Side-chain substitutions in a minibinder against SecA

The surface covered by the binder was a largely helical patch of SecA, the ATPase of bacterial protein translocation, where nonpolar side chains lay beside several arginines and short loops. The binder was a 65-residue design that laid two helices across it. All structures and binding outcomes described here were computed rather than measured.

Target sequence: MVRASGLNATVVYDIFSGKSRPGRDHAIMLAFGLKCTLRETQRLLRLAGVSELWCKQRRDAIIIWCIRNGFDRIATDDELYRMGEATLLPAD

Starting binder: MSERKRRIIRILEEIVIILIAFIINAEEFAKKSGGKDAKEAREIFEILKKLVRILLRALDELEED

Computed backbone of the complex, before any changes:
């Protein structure tokens, strides 16, 4: 059982004490993980404090197309790579 | 749109902002941890992602009115 009493304050405190802020690509990847529509993605990006996707930017247009066609993050990165654009998940 | 509705939207958006921060930190914790701790962190961030999804849908519905 996942929710054994073993999920304790230590794990919760470590998560709550984090100071990480999402970069733009991290927020876009989050939107894919949440299976967001384009509209939900744009709101998520705005609320994360990063710029929304803009169809007049080539990379962003590819991402928009992938969202509209139901691609997941991996398939979207395949398209970005094929089209010569930087992927969402860095090579590191 | 009424001022009351506008305030509700703002409150829900602030909740989403907080949840985004928790999700990002849970992901970072899971990367740095192994075994049981990583599994627990992933379970936490899955719950938080479901909450964000629900809130984003609610926000869309409120703004369509």
């Amino acid at each position: 059982m996942v929710r054994a009493s073993g999920l304790n304050a230590t794990v919760v405190y470590d998560i709550f004490s984090g100071k990480s802020r999402p970069g733009r690509d991290h927020a876009i990847m989050l939107a894919f993980g949440l299976k967001c529509t384009l509209r939900e993605t744009q709101r998520l990006l705005r609320l994360a404090g990063v710029s929304e996707l803009w169809c007049k930017q080539r990379r962003d247009a590819i991402i928009i197309w992938c969202i509209r066609n139901g691609f997941d993050r991996i398939a979207t990165d395949d398209e970005l790579y094929r089209m010569g654009e930087a992927t969402l998940l860095p090579a590191d | 749109m009424s001022e009351r509705k506008r305030r509700i939207i703002r409150i829900l958006e602030e909740i989403v902002i907080i949840l985004i921060a928790f999700i990002i930190n849970a992901e970072e914790f899971a990367k740095k941890s192994g075994g049981k701790d990583a599994k627990e962190a992933r379970e936490i961030f899955e719950i938080l992602k479901k909450l964000v999804r629900i809130l984003l849908r609610a926000l869309d519905e409120l703004e369509e009115d």

Each step made one or more substitutions in the template, meaning the best design up to that point, and was compared with it. Substitutions always refer to the binder.

1. E40I replaced a second-helix glutamate that only grazed target G6, L7 and V11. With this substitution, affinity was expected to stay about the same, and the template was kept. The isoleucine found no lasting partner, although binder I17 gained packing against target N8, A9 and V12. Position 40 appeared to contribute little in this design.

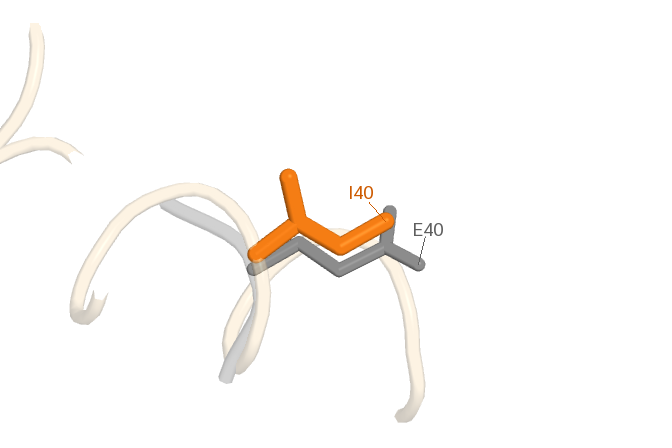
Close-up of E40I in the colours used throughout (old side chain gray, new orange, target blue), with no target residue near enough to be drawn. Only one of the repeated predictions is pictured each time, with dashes for its possible hydrogen bonds; the discussion ignores those that don't recur across predictions.

2. N25H altered a first-helix asparagine that hydrogen-bonded to the backbone of target G18 and S20. For predicted binding, the substitution was harmful. Histidine merely brushed target I15, and the binder shifted, losing the salt bridge from its E13 to target R46 and the packing of its I20 on target L47 and A48. The ring probably could not reproduce the bonding geometry of the small amide.

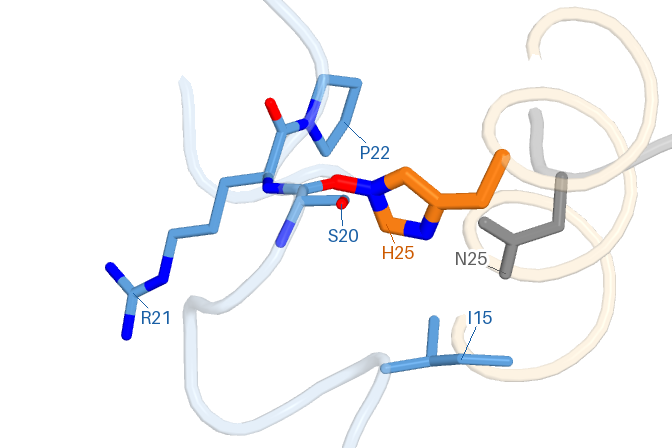
N25H with target I15, S20, R21 and P22.

3. E13K and A26Q were made together in the first helix. Binder E13 formed salt bridges with target R43 and R46 and lay against L47, while binder A26 rested on target I15. Predicted affinity afterwards was greatly reduced, and no reliable bound arrangement emerged. Lysine would face two like charges, and glutamine might crowd I15, but the effects could not be separated.

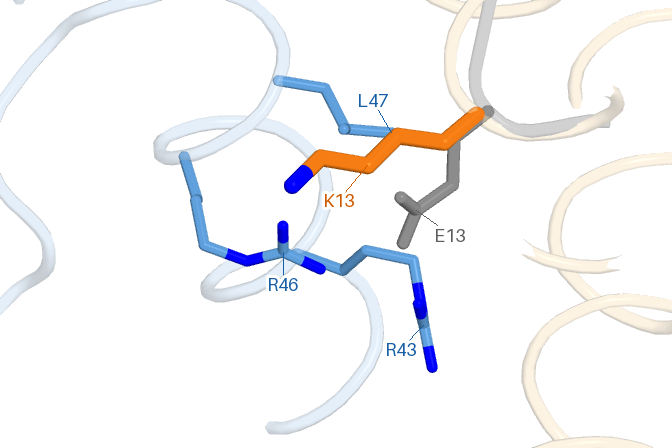
E13K with target R43, R46 and L47.

4. E13L, E28Y and E43K were combined. Binder E13 paired with the two target arginines, E28 lightly touched target S20 and H26, and E43 had no stable contact. With these substitutions, affinity was expected to fall steeply. The binder could not be placed with confidence. Loss of the E13 salt bridges was a plausible cause, though the other substitutions may have contributed.

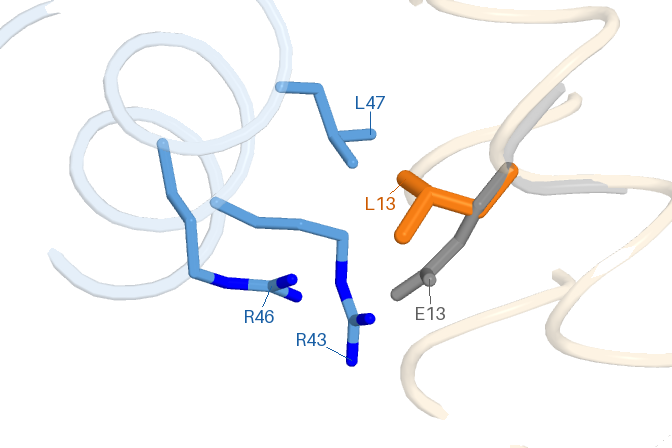
E13L with target R43, R46 and L47.

5. A21W put a large aromatic group at a first-helix position with no persistent target contact. For modelled binding, it was detrimental. The tryptophan did pack against target V12, F16, R21 and P22, but the binder moved, parting its I20 from target L47, its I24 from target S20 and its E27 from target H26. The new packing seemingly came at the expense of the existing fit.

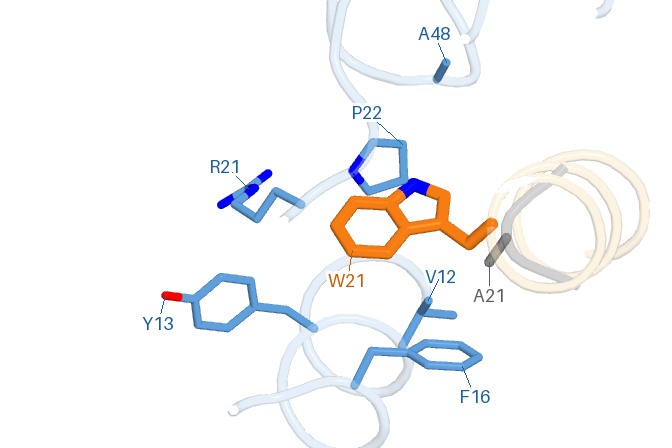
A21W with target V12, Y13, F16, R21, P22 and A48.

6. L59R replaced a second-helix leucine that lay against target R43. Computed affinity after the substitution was much lower, and the model gave no dependable complex. Leucine can cover the aliphatic stem of an arginine, whereas a second arginine would bring positive charge to an already basic patch, which probably explained the loss.

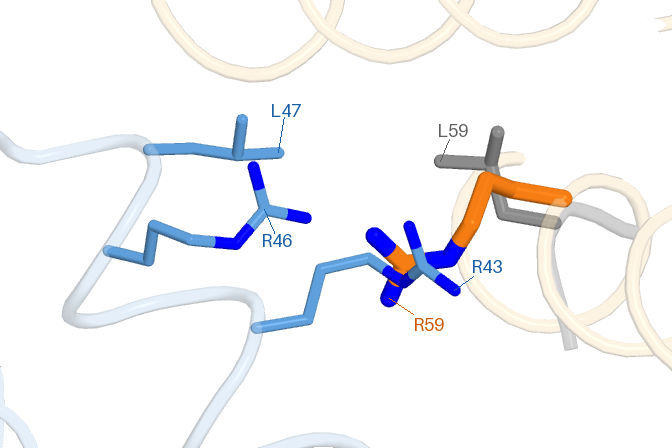
L59R with target R43, R46 and L47.

7. E13L was paired with K36E, changing the binder's partner for target R43 and R46 along with a second-helix lysine that held no steady contact. In this case affinity was predicted to drop sharply. No convincing binding mode was found. Since E13L was shared with step 4, suspicion fell on it, although neither step tested it alone.

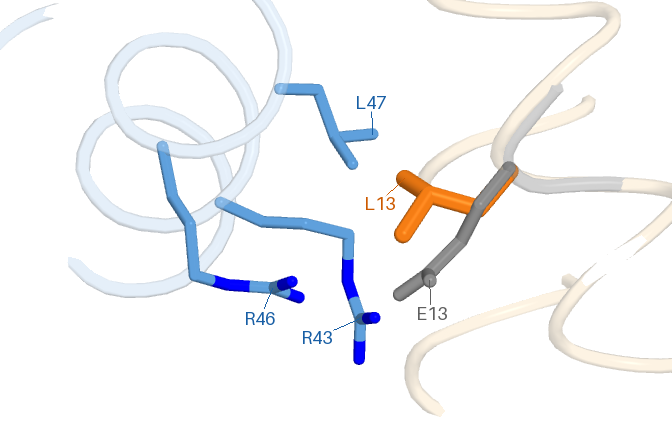
E13L with target R43, R46 and L47.

8. E13I and N25W replaced two polar residues, one bridging target R43 and R46 and the other bonding to the backbone of target G18 and S20. For predicted binding, the pair was severely harmful, leaving the binder's position uncertain. Isoleucine cannot form salt bridges, and tryptophan was probably too bulky beside the loop; either might have sufficed.

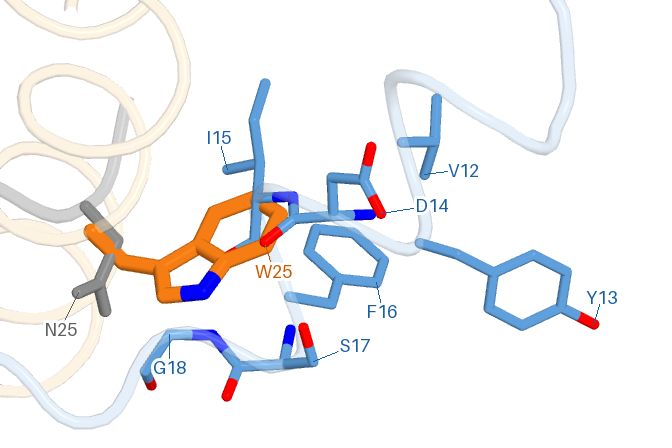
N25W with target residues V12 through G18.

9. D60Y altered a second-helix aspartate that formed salt bridges with target R39 and R43, packed on R39 and sat near the like charge of target E40. Predicted affinity after the substitution was reduced. No trustworthy pose was obtained, suggesting that attraction to the two arginines had outweighed any repulsion from the target glutamate.

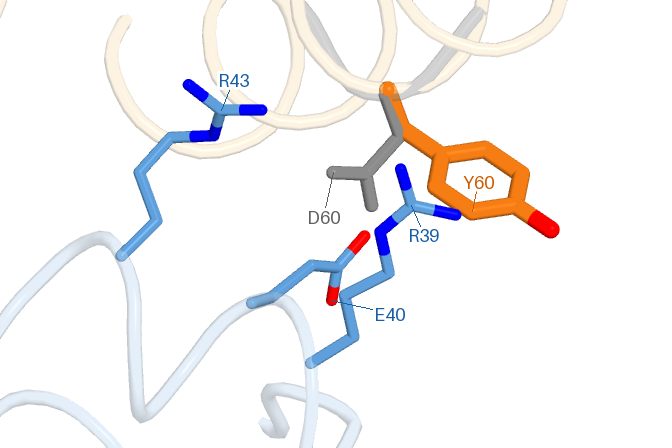
D60Y with target R39, E40 and R43.

10. E13M was made alone, at the glutamate that engaged target R43, R46 and L47. With methionine there, affinity was expected to decrease greatly, and the complex could not be modelled confidently. This step isolated position 13. Methionine is long and flexible enough to pack on a leucine, so the missing negative charge was the likely cause, consistent with the lysine, leucine and isoleucine variants.

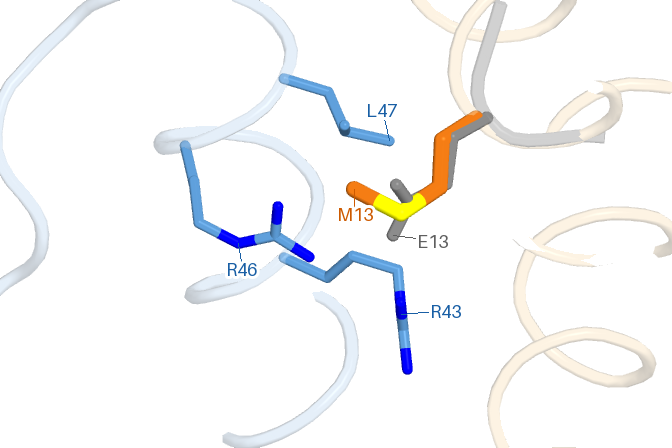
E13M with target R43, R46 and L47.

11. I20L changed the branching of a first-helix side chain that packed against target L44, L47 and A48. For predicted binding, it was beneficial, and the variant became the template. Leucine kept L44 and A48 but gave up L47. Elsewhere, binder N25 gained a hydrogen bond to the backbone of target I15, binder I44 reached target F16 and binder E63 paired with target R39, while binder L56 and D60 lost some packing. The new shape may have let both helices settle more favorably.

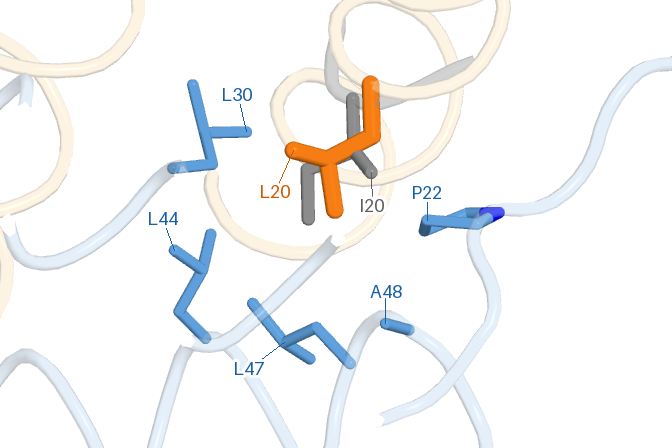
I20L with target P22, L30, L44, L47 and A48.

12. I23F enlarged a first-helix residue that rested on target L30. Modelled affinity after the substitution was far lower. Phenylalanine scarcely reached L30, and the binder was displaced, losing contacts from its F22, I24 and N25 to target F16, H26 and I15, respectively. New contacts near the target's N-terminus did not compensate. The rigid ring probably did not fit the space that isoleucine had filled.

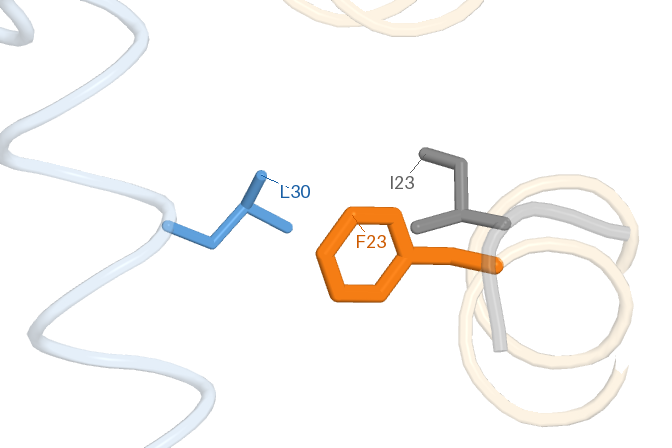
I23F with target L30.

13. V16W replaced a first-helix valine packed against target L47. With this substitution, affinity was predicted to decline steeply. No credible docked arrangement remained. Both residues are hydrophobic, so size was the likelier problem, with the indole holding the helix away from the target.

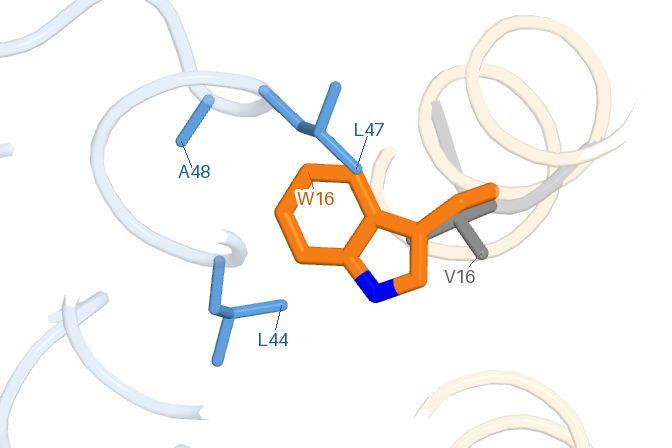
V16W with target L44, L47 and A48.

14. E40M and L59T were made together. In this template, binder E40 packed on target L7, N8 and V11 and hydrogen-bonded to the N8 backbone, while binder L59 lay on target R43. For computed binding, the combination was very harmful. Methionine held no steady contact and binder N25 lost its bond to target G18, but threonine still packed on R43 and a few contacts appeared elsewhere. These changes did not explain so large a loss, and neither substitution could be singled out.

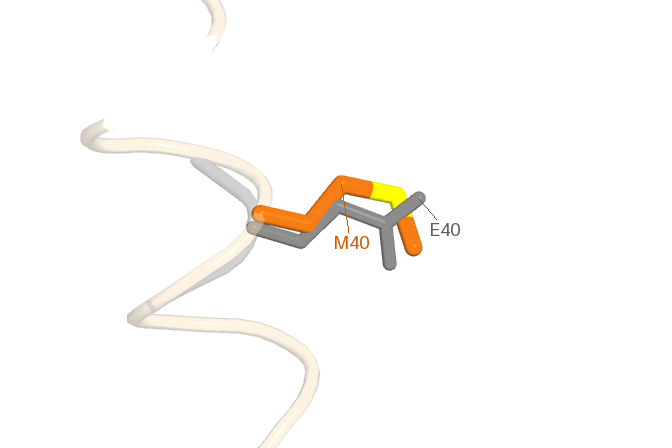
E40M, with no target residue near enough to be drawn.

15. K49R, R53K and L59I were conservative exchanges along the second helix. Binder K49 packed on target L30 and L34, R53 only skimmed L34, and L59 lay against target R43. Predicted affinity afterwards was improved, and all three entered the template. Binder R49 packed on target G33 and L34 and hydrogen-bonded to the G33 backbone. Binder K53 bonded to the backbone of target L34 and K35 and formed a salt bridge with target E40, which binder R57 ceased to do. Isoleucine retained R43. The added backbone bonds offered a plausible reason, though no substitution was isolated.

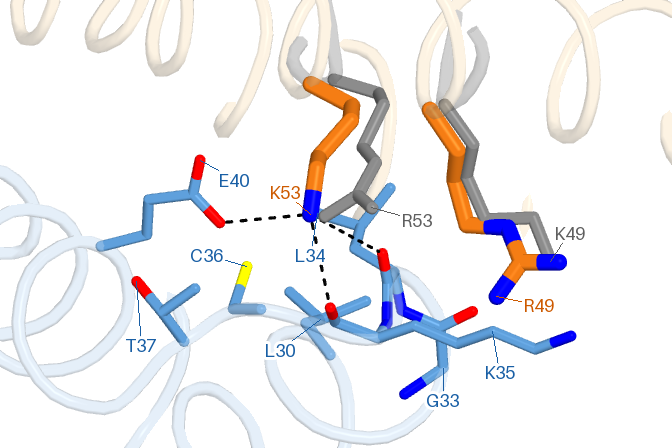
R53K and K49R with target L30, G33, L34, K35, C36, T37 and E40.

16. I17V shortened a first-helix side chain that touched target L47. In this case affinity was expected to hold roughly steady, and the template stood. Valine still packed on L47, although binder A21 left target S20 and binder D60 lost its salt bridge with target R39. The extra carbon of isoleucine seemed dispensable.

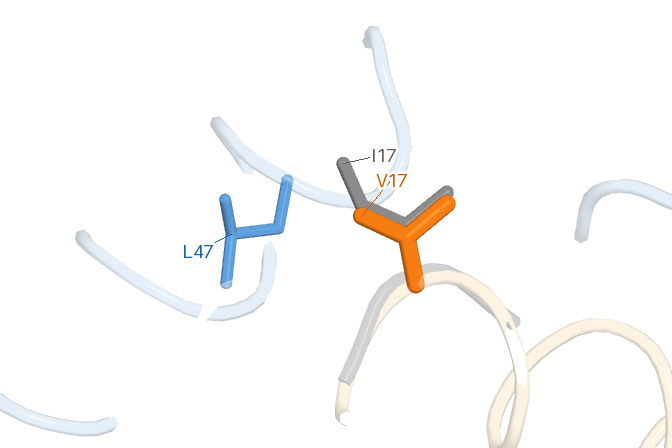
I17V with target L47.

17. E40A and E64D shortened two second-helix glutamates. Binder E40 packed on target L7 and bonded to the N8 backbone, whereas E64 had no stable partner. For predicted binding, the pair was favorable, and both were carried forward. Alanine only grazed target G6, but the aspartate formed a salt bridge with target R39; binder L56 and D60 also gained packing on target L44 and R39, respectively. The added charge pair may have helped, though the credit could not be divided.

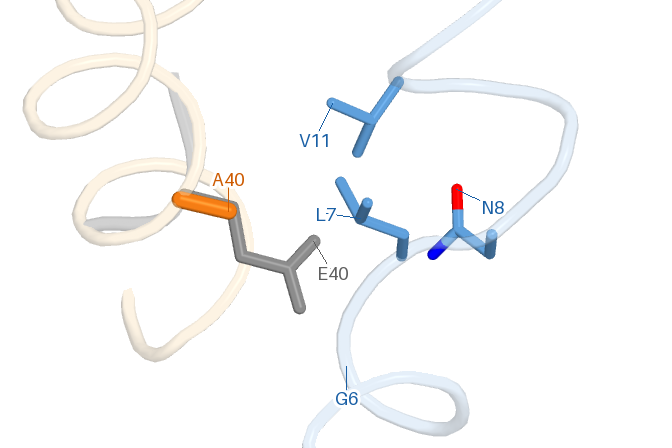
E40A with target G6, L7, N8 and V11.

18. A21K replaced an alanine in faint contact with target G18, K19 and S20. Computed affinity after the substitution was reduced, and the template was retained. Lysine found no steady partner, while binder L20 and N25 actually gained contacts, so the contacts did not account for the result. As with tryptophan, a long side chain may have suited this position poorly.

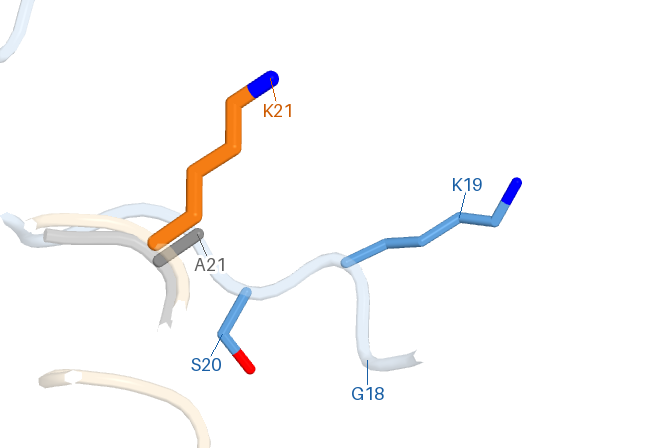
A21K with target G18, K19 and S20.

The best design was therefore that of step 17, carrying I20L, E40A, K49R, R53K, L59I and E64D. It was predicted to bind far better than the starting design, with a confidently modelled interface.

Final binder: MSERKRRIIRILEEIVIILLAFIINAEEFAKKSGGKDAKAAREIFEILRKLVKILLRAIDELEDD

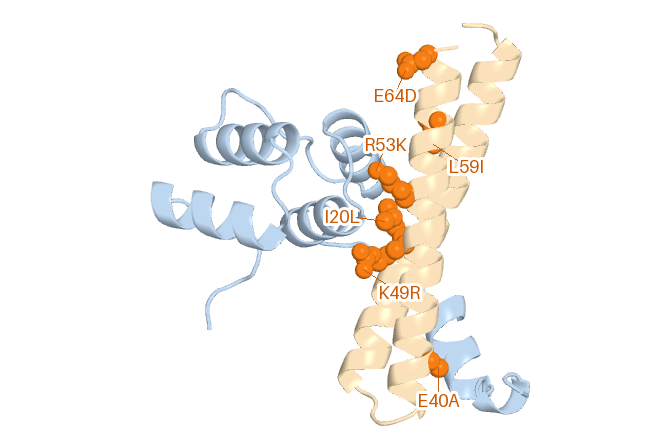
The final complex, with the target pale blue, the binder pale orange and the side chains that differ from the start as orange spheres.

Taken together, the predictions favored acidic residues facing the target's arginines. The clearest case was binder E13 against target R43 and R46, followed by binder D60, which with E63 and D64 served target R39 and R43. They also favored moderately sized aliphatic side chains on the nonpolar surface: binder V16 and isoleucine or valine at 17 against target L47, leucine at 20 against target L44 and A48, and I23 against target L30. Leucine or isoleucine at binder position 59 suited target R43.

Polar anchors completed the preferred interface. Binder N25 bonded to the target between I15 and S20, and binder R49 and K53, favored as part of a combination, reached the backbone at target G33 and K35, with K53 also pairing with target E40. Alanine was preferred at binder position 21 and accommodated at 40. The predictions argued against removing the negative charge at binder positions 13 or 60, placing arginine at 59, lengthening 21, and introducing aromatic rings at 16, 23 or 25.